User: The target is a flavin reductase from Micromonospora, possibly just one domain of it: MIARPRPHLPMRPAWLCRNCAAPWPCGPAQLALAAEFYGHSIALAFYLAASMQEAIDDAYGLGLCPDLPALHARFLGWLSLARRSHR

The starting design is an antibody Fv: VH: EVQLVESGGGLVKPGGSLKLSCAASGFTFSSYAMSWVRQTPEKRLEWVATITSDGSKKYYPDSVKGRFTISRDNAKNSLYLQMSSLRSEDTAMYYCARITKLLGFIELMDYWGQGTSVTVSS VL: EIVLTQSPALMAASPGEKVTITCSVSLSSRHSLLFWYQQKSETSPKPWIYGAFILFSGVPVRFSGSGSGTSYSLTISSMEAEDAATYYCQQLSKGRRTFGGGTKLEIK

The predicted pose of the binder on its target:
């Protein structure tokens, strides 16, 4: 069996992808999550909301004031597009 | 186009006071946090103050706390730095800088003005 | 007290040479971000790299950033005359912004 490459996971506290350095969730992470959570869109939404809360906590740990609408769009905004891509 | 223009610098004696201004244009000033950063004659950069977009919170390093006050007037698109009890080590070029939030929380000073010079000399 | 030490303080490079500038942070912090600024003579600093390795808009791809913890680097894969400038690293931690002493890069 071929060893799988490392998943596209966030590197904290910057929340950049460990694999491709893009802002997480990067494109490949979104595709992987959409596939992993196929048929379970509510569970995916909770997972991403929890991830967003961790990013908010990291922003406060840095002494910053996070932009909540922008984080919401980044972590959750792509979910409506993923739904439109299904059959 | 984003522009930041500082003014109000000059020569002042130790213990004196000076008020710097920064005129902003080309963006919605009230949506952005702002900072003052100074550059000493030795070319060292030092953060001086930060103010939130609505002016509700202000932050300073210990070196200027109690002597400097950052303020803003969003109706006039203007940022200010009131300096008092000035010392020779406050001699520097003072820049105002706009803070943008990238990726929802990463604060970056993306646009800087040209600076205004302050000399504190006996 | 966090101190950023840049090395070297001054260097020169010929066109086409690879250039590496380092920034050492005196204490490791789990909650910190690193930035690089470029400043040319008689101008204000410009953002260059954020998040240790993301190029700011308009920065040539010959630049890259790397590092973590207490050691960070800015690299120019092939020096060009327009790259002659002073480069500053800056750390953000606990709402405080601390700059390195700068590295002046000259063209030979």
């Amino acid at each position: 069996m071929i060893a799988r490459p490392r998943p596209h996971l966030p590197m904290r506290p910057a929340w950049l992808c460990r694999n491709c350095a893009a802002p997480w969730p990067c494109g490949p992470a979104q595709l992987a999550l959409a596939a992993e959570f196929y048929g379970h869109s509510i569970a995916l939404a909770f997972y991403l909301a929890a991830s967003m809360q961790e990013a908010i906590d990291d922003a406060y740990g840095l002494g910053l004031c996070p932009d909540l609408p922008a984080l919401h769009a980044r972590f959750l905004g792509w979910l409506s597009l993923a739904r439109r891509s299904h059959r | 186009e984003v522009q930041l223009v500082e003014s109000g610098g000059g020569l002042v004696k130790p213990g004196g006071s000076l008020k710097l201004s920064c005129a902003a244009s080309g963006f919605t000033f009230s949506s952005y946090a702002m900072s003052w950063v100074r550059q000493t004659p030795e070319k060292r950069l030092e953060w001086v103050a930060t103010i939130t977009s609505d002016g509700s919170k202000k932050y300073y390093p210990d070196s200027v706390k109690g002597r400097f006050t950052i303020s803003r007037d969003n109706a006039k698109n203007s940022l200010y730095l009131q300096m008092s009890s000035l010392r020779s080590e406050d001699t520097a070029m003072y820049y105002c800088a706009r803070i943008t939030k990238l990726l929802g929380f990463i604060e970056l000073m993306d646009y800087w003005g040209q600076g205004t010079s302050v000399t504190v000399s006996s | 007290e966090i101190v950023l030490t840049q090395s070297p303080a001054l260097m020169a490079a010929s066109p086409g040479e690879k250039v590496t500038i380092t920034c050492s942070v005196s204490l490791s912090s789990r909650h910190s971000l690193l930035f690089w600024y470029q400043q040319k003579s008689e101008t204000s600093p410009k953002p260059w790299i954020y998040g240790a390795f993301i190029l700011f808009s308009g920065v040539p791809v010959r630049f890259s950033g790397s590092g973590s913890g207490t050691s960070y680097s800015l690299t120019i894969s092939s020096m060009e005359a327009e790259d002659a400038a002073t480069y500053y690293c800056q750390q953000l931690s606990k709402g405080r912004r601390t700059f390195g002493g700068g590295t002046k890069l000259e063209i030979k």

How does it sit on the target?

Advisor: Every structure and every effect on binding described here is computed, not measured. Numbering runs sequentially along each chain, with no antibody scheme applied.

CDR-H3 covers a largely hydrophobic patch. VH F105 lies among the target's A14, A59, L62, P66 and L71, while VH L103 rests against L16 and P23. VH K101 hydrogen-bonds to the backbone of target C65, and the backbones of VH L103 and G104 bond to R74 and D67, respectively.

The light chain adds two flanks. VL H31, L33, K94 and G95 gather around target L62, with VL L92 at nearby L64, while VL F53 and I54 cover the area of target M11, L16 and A21. This design is the first template, and any variant that improves on the template replaces it.

User: What does VL L33W do in the first step?

Advisor: Predicted affinity falls. The leucine in CDR-L1 nestles against target A14 and L62, whereas the tryptophan variant cannot be placed reliably on the target. An indole may be too bulky for that space. The template stays.

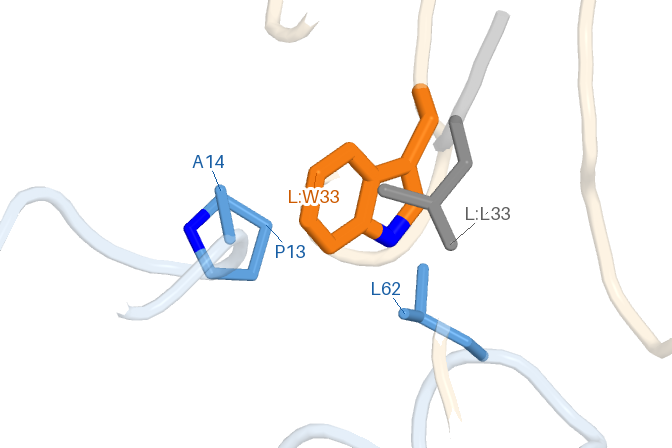
VL L33W near target P13, A14 and L62, with the old side chain gray, the new one orange and the target's residues blue. Throughout, dashed lines are the polar contacts of just the one model drawn; the text follows the consensus of the predictions, so the two can differ.

User: And VH F105R?

Advisor: This substitution is predicted to be damaging, so it is dropped. The phenyl ring has nonpolar neighbors, including target A59, L62 and L71, and with arginine the docking becomes uncertain. Burying a charge among them is probably costly.

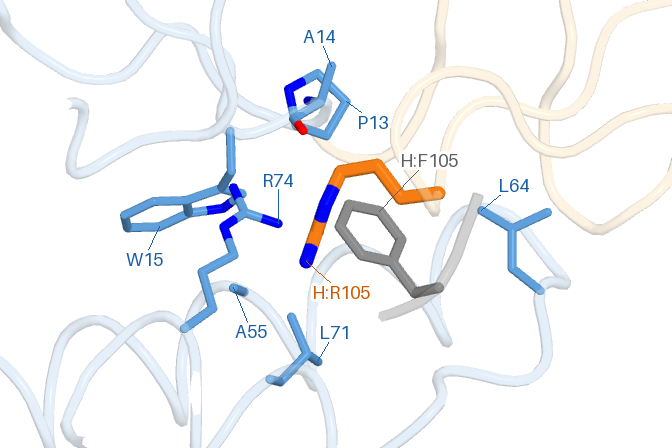
VH F105R with target P13, A14, W15, A55, L64, L71 and R74.

User: What happens with VH I106W?

Advisor: It is predicted to be tolerated, with no real gain. The isoleucine only grazes target A14. Tryptophan lies against A14 and L16 and hydrogen-bonds to the A14 backbone, but VH F105 loses its own contact with A14. That trade may cancel the benefit, and the template keeps isoleucine.

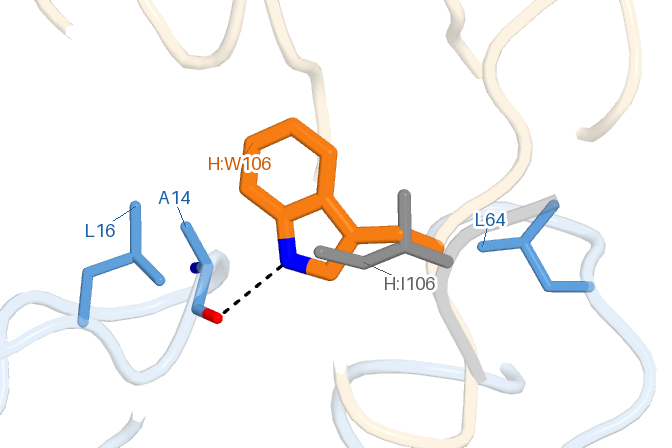
VH I106W beside target A14, L16 and L64.

User: How does VH G104D fare?

Advisor: The modelled interface improves. Glycine offers a backbone hydrogen bond to target D67. Aspartate gives that up, but leans on L71 and forms a salt bridge with R74, a charge pairing that plausibly drives the gain.

The neighbors adjust too. VH F105 exchanges target P66 for A55, VL K94 gains a backbone bond with G61, and VL L92 eases away from L64. VH D104 joins the template.

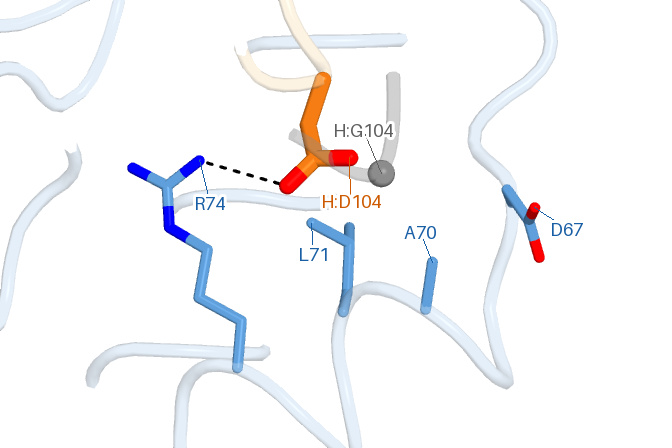
VH G104D with target D67, A70, L71 and R74.

User: What about VL L92G?

Advisor: Predicted affinity falls sharply, and the template is unchanged. The leucine only brushes target L62 and L64, yet with glycine no dependable binding mode emerges. Such light contacts do not explain the loss. Perhaps the side chain supports the shape of CDR-L3, whose backbone bonds to the target.

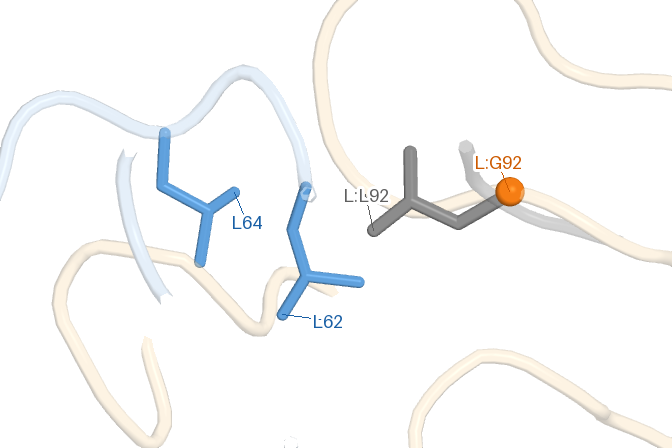
VL L92G, laid onto the earlier design's pose, near target L62 and L64.

User: Suppose VH F105N and VL L92Y go in together?

Advisor: The pair is computed to be unfavorable and is not kept. In the template, VH F105 meets target A14, W15, A55, A59 and L71, and VL L92 skims L62 and L64. The variant has no trustworthy placement. A small polar amide seems ill-suited to the hydrophobic patch, and tyrosine might crowd CDR-L3, but their effects cannot be separated.

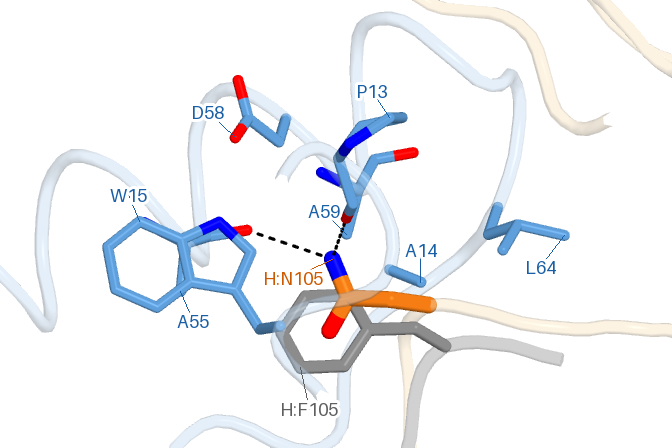
VH F105N with target P13, A14, W15, A55, D58, A59 and L64.

User: What comes of VL F56A?

Advisor: Predicted affinity rises. Neither phenylalanine nor alanine makes a lasting contact with the target from this CDR-L2 position, so the contacts leave the gain unexplained. VL A56 is carried forward.

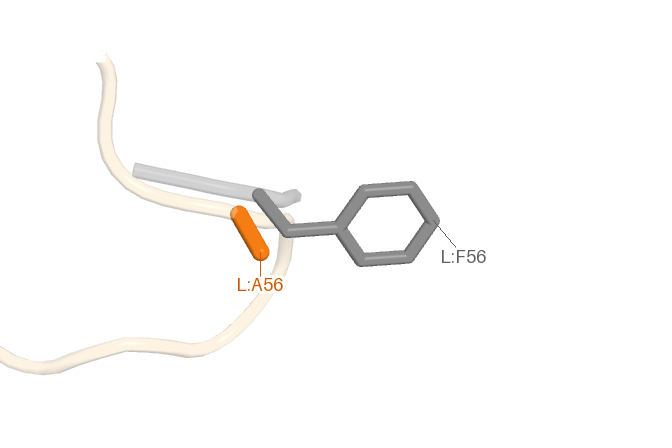
VL F56A, with no target residue close enough to be drawn.

User: And VH F105W combined with VL F53D?

Advisor: The modelled interface deteriorates severely. VH F105 sits in its hydrophobic patch, now also touching target R74, and VL F53 lies against M11 and A21. With both replaced, the Fv's position is poorly defined. Tryptophan could overfill one site, and aspartate puts a charge against nonpolar groups at the other, so either or both may be responsible. Both phenylalanines stay.

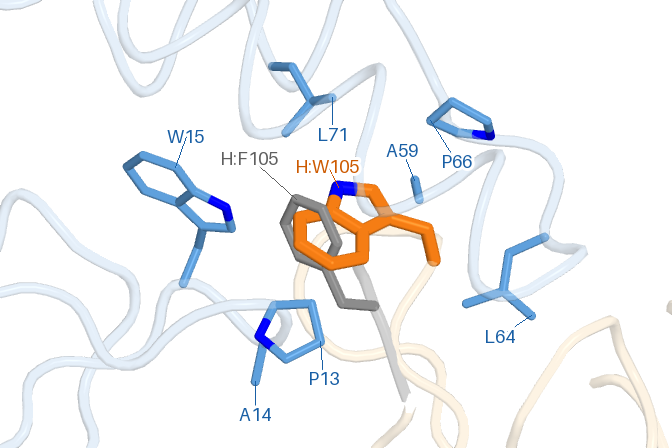
VH F105W with target P13, A14, W15, A59, L64, P66 and L71.

User: How about VH L103A with VL S93T?

Advisor: Together they are predicted to be advantageous, and both enter the template. Alanine lets go of target L16 but retains the P23 contact and the backbone hydrogen bond to R74, so a long side chain appears unnecessary there. Threonine, like serine, just grazes target G61 and L62. The contacts show no clear source of the gain, and neither substitution can be credited alone.

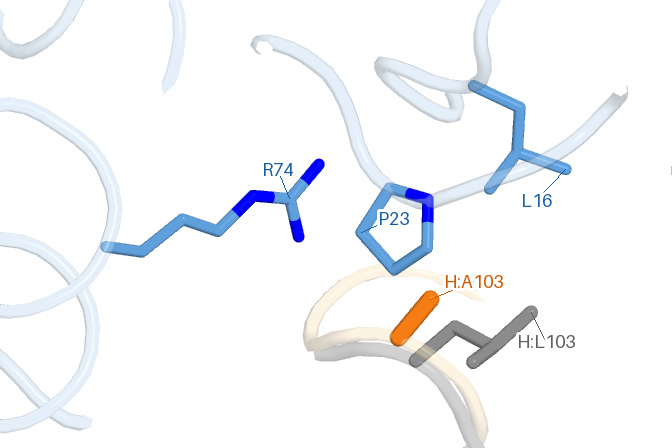
VH L103A near target L16, P23 and R74.

User: What is the effect of VH D104A?

Advisor: Predicted affinity falls steeply. Aspartate's salt bridge with target R74 and its contact with L71 disappear, leaving alanine in only faint contact with L64 and R74. VH F105 also loses touch with R74. This supports the idea that the carboxylate is an anchor, and the template retains it.

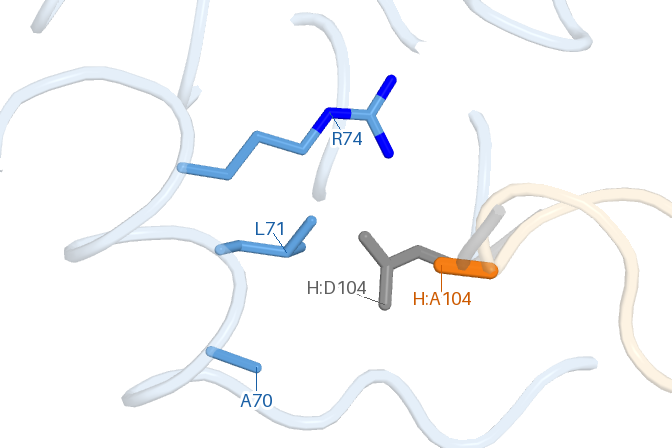
VH D104A with target A70, L71 and R74.

User: What if the step is VH D104E plus VL L92V?

Advisor: That is computed to be strongly unfavorable, so the template stands. Glutamate still pairs with target R74, but the L71 contact goes, VH A103 leaves P23 and VH F105 leaves R74. Valine brushes target L62 much as leucine does. The longer acid may displace CDR-H3, though valine could also contribute, given the earlier sensitivity of VL position 92. Keeping the salt bridge is not enough in this variant.

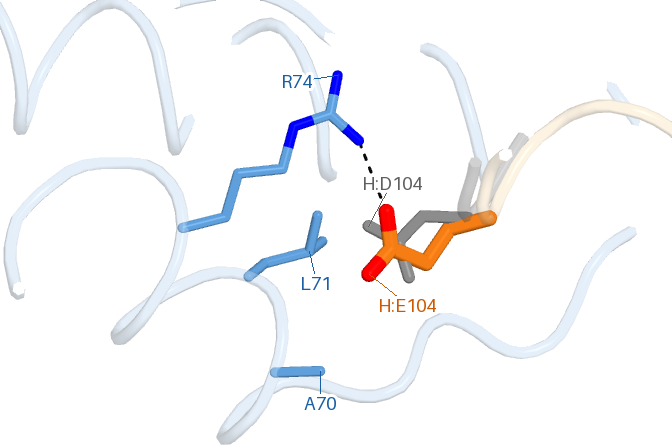
VH D104E with target A70, L71 and R74.

User: And VH K101L together with VH F105L?

Advisor: This combination is predicted to be damaging and is set aside. At VH position 101, a hydrogen bond to the backbone of target C65 gives way to a nonpolar contact with L64. At VH position 105, leucine still reaches target A14, W15 and A59, but not A55, L71 or R74. Either loss could matter.

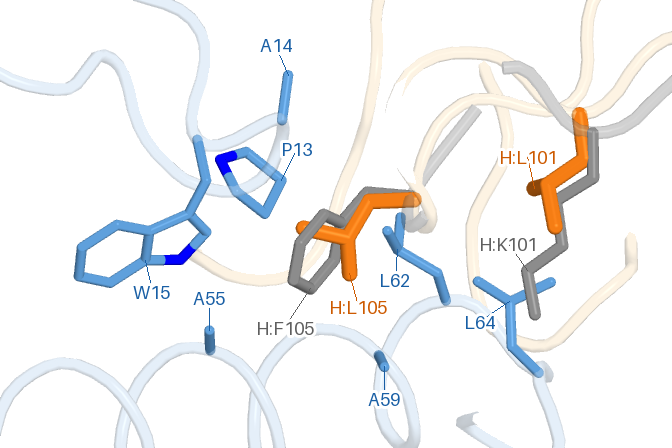
VH F105L and VH K101L with target P13, A14, W15, A55, A59, L62 and L64.

User: What does VH F105L do alone?

Advisor: The modelled interface deteriorates. Leucine holds on to target W15 and L71 but misses A14, A55, A59 and R74. Hydrophobicity alone seems insufficient, and the broad, flat phenyl ring probably fills the site better. Since this substitution is unfavorable by itself, the previous step says little about VH K101L. The template keeps VH F105.

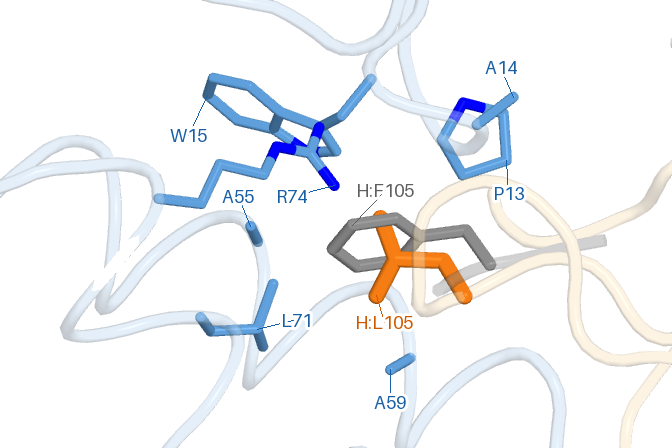
VH F105L with target P13, A14, W15, A55, A59, L71 and R74.

User: How does VL I54A turn out?

Advisor: Predicted affinity rises greatly. Isoleucine presses against target L16 and A21, which alanine merely skims. Across the interface, VH D104 gains a backbone hydrogen bond with target D67 and a contact with A70. VH F105 picks up L62 while releasing A55 and R74, and VL K94 loses its bond to G61.

One reading is that removing a branched side chain in CDR-L2 lets the whole Fv settle, seating CDR-H3 better. VL A54 goes into the template.

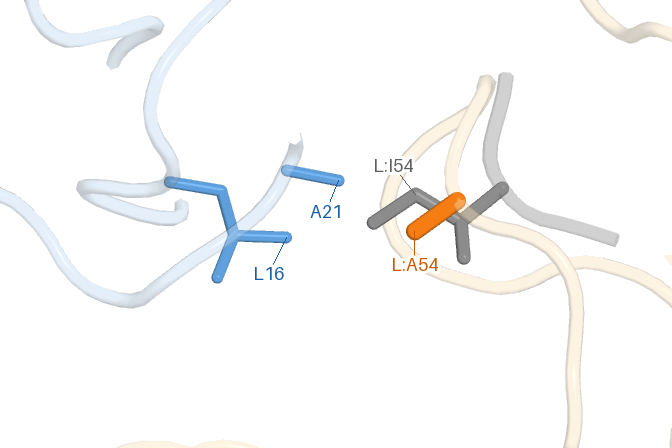
VL I54A beside target L16 and A21.

User: What about VL S32A?

Advisor: Predicted affinity is essentially unchanged. Serine and alanine both make only glancing contact with target P13 and L62, so the hydroxyl appears to contribute little. Serine remains in the template.

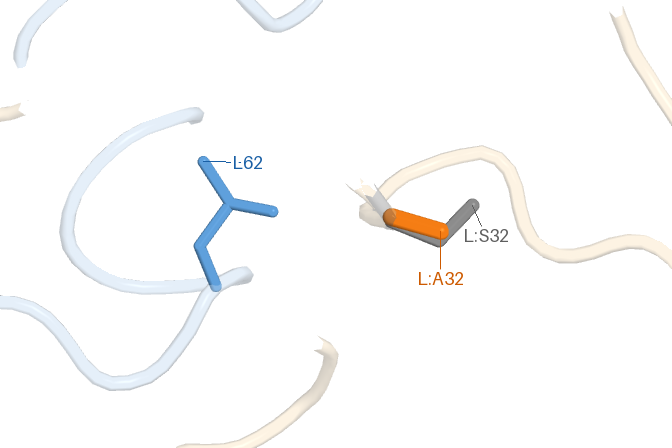
VL S32A near target L62.

User: And VL S32M with VL F53W?

Advisor: The pair is predicted to be highly damaging and is not adopted. Methionine touches target P13 and L62 no more firmly than serine does. Tryptophan keeps phenylalanine's contacts with M11, R18 and A21 but loses C17.

The shifts that accompanied VL I54A also reverse. VH D104 loses target D67 and A70, VH F105 swaps L62 for A55 and R74, and VL K94 regains G61. Added bulk may push the Fv back toward its earlier seating, though which substitution does so is unresolved.

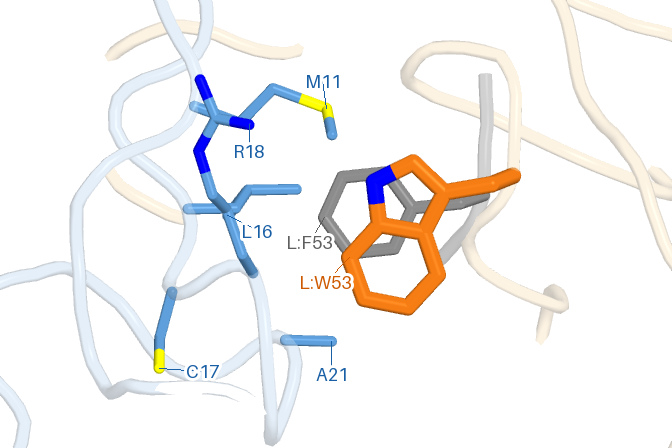
VL F53W with target M11, L16, C17, R18 and A21.

User: Which design is best overall?

Advisor: It is the template carrying VH L103A and G104D with VL I54A, F56A and S93T. Its modelled interface is confident and far better than that of the start.

Its sequence is: VH: EVQLVESGGGLVKPGGSLKLSCAASGFTFSSYAMSWVRQTPEKRLEWVATITSDGSKKYYPDSVKGRFTISRDNAKNSLYLQMSSLRSEDTAMYYCARITKLADFIELMDYWGQGTSVTVSS VL: EIVLTQSPALMAASPGEKVTITCSVSLSSRHSLLFWYQQKSETSPKPWIYGAFALASGVPVRFSGSGSGTSYSLTISSMEAEDAATYYCQQLTKGRRTFGGGTKLEIK

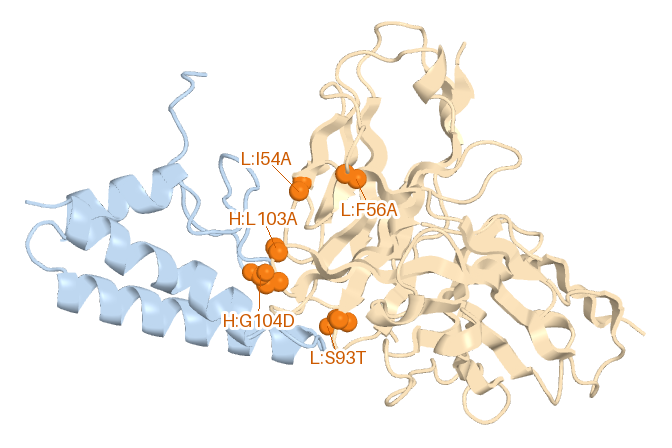
The whole final complex, with the target pale blue, the binder pale orange and the side chains that differ from the start as orange spheres.

User: So what does this target want from a binder?

Advisor: The predictions favor a CDR-H3 that pairs a phenyl ring with a short acid. VH F105 fills the patch formed by target A14, W15, A59, L62 and P66, while VH D104 bridges to R74 and lies against A70 and L71. Beside them, VH K101 bonds to the backbone of target C65, and alanine suffices at VH position 103.

On the light chain, they favor leucines at VL positions 33 and 92 near target L62, which also meets VL H31 and the backbone of VL K94 and G95. VL F53 covers target M11, C17, R18 and A21, although it is never varied alone. Alanine is preferred at VL positions 54 and 56, the latter for no visible reason.

They argue against arginine or leucine at VH position 105, losing the acid at VH position 104, tryptophan at VL position 33 and glycine at VL position 92. Extra bulk brings no predicted gain at VH position 106 and is damaging at VL positions 32 and 53 together. Beyond the main anchors, the models tend to reward leaving room for the Fv to settle.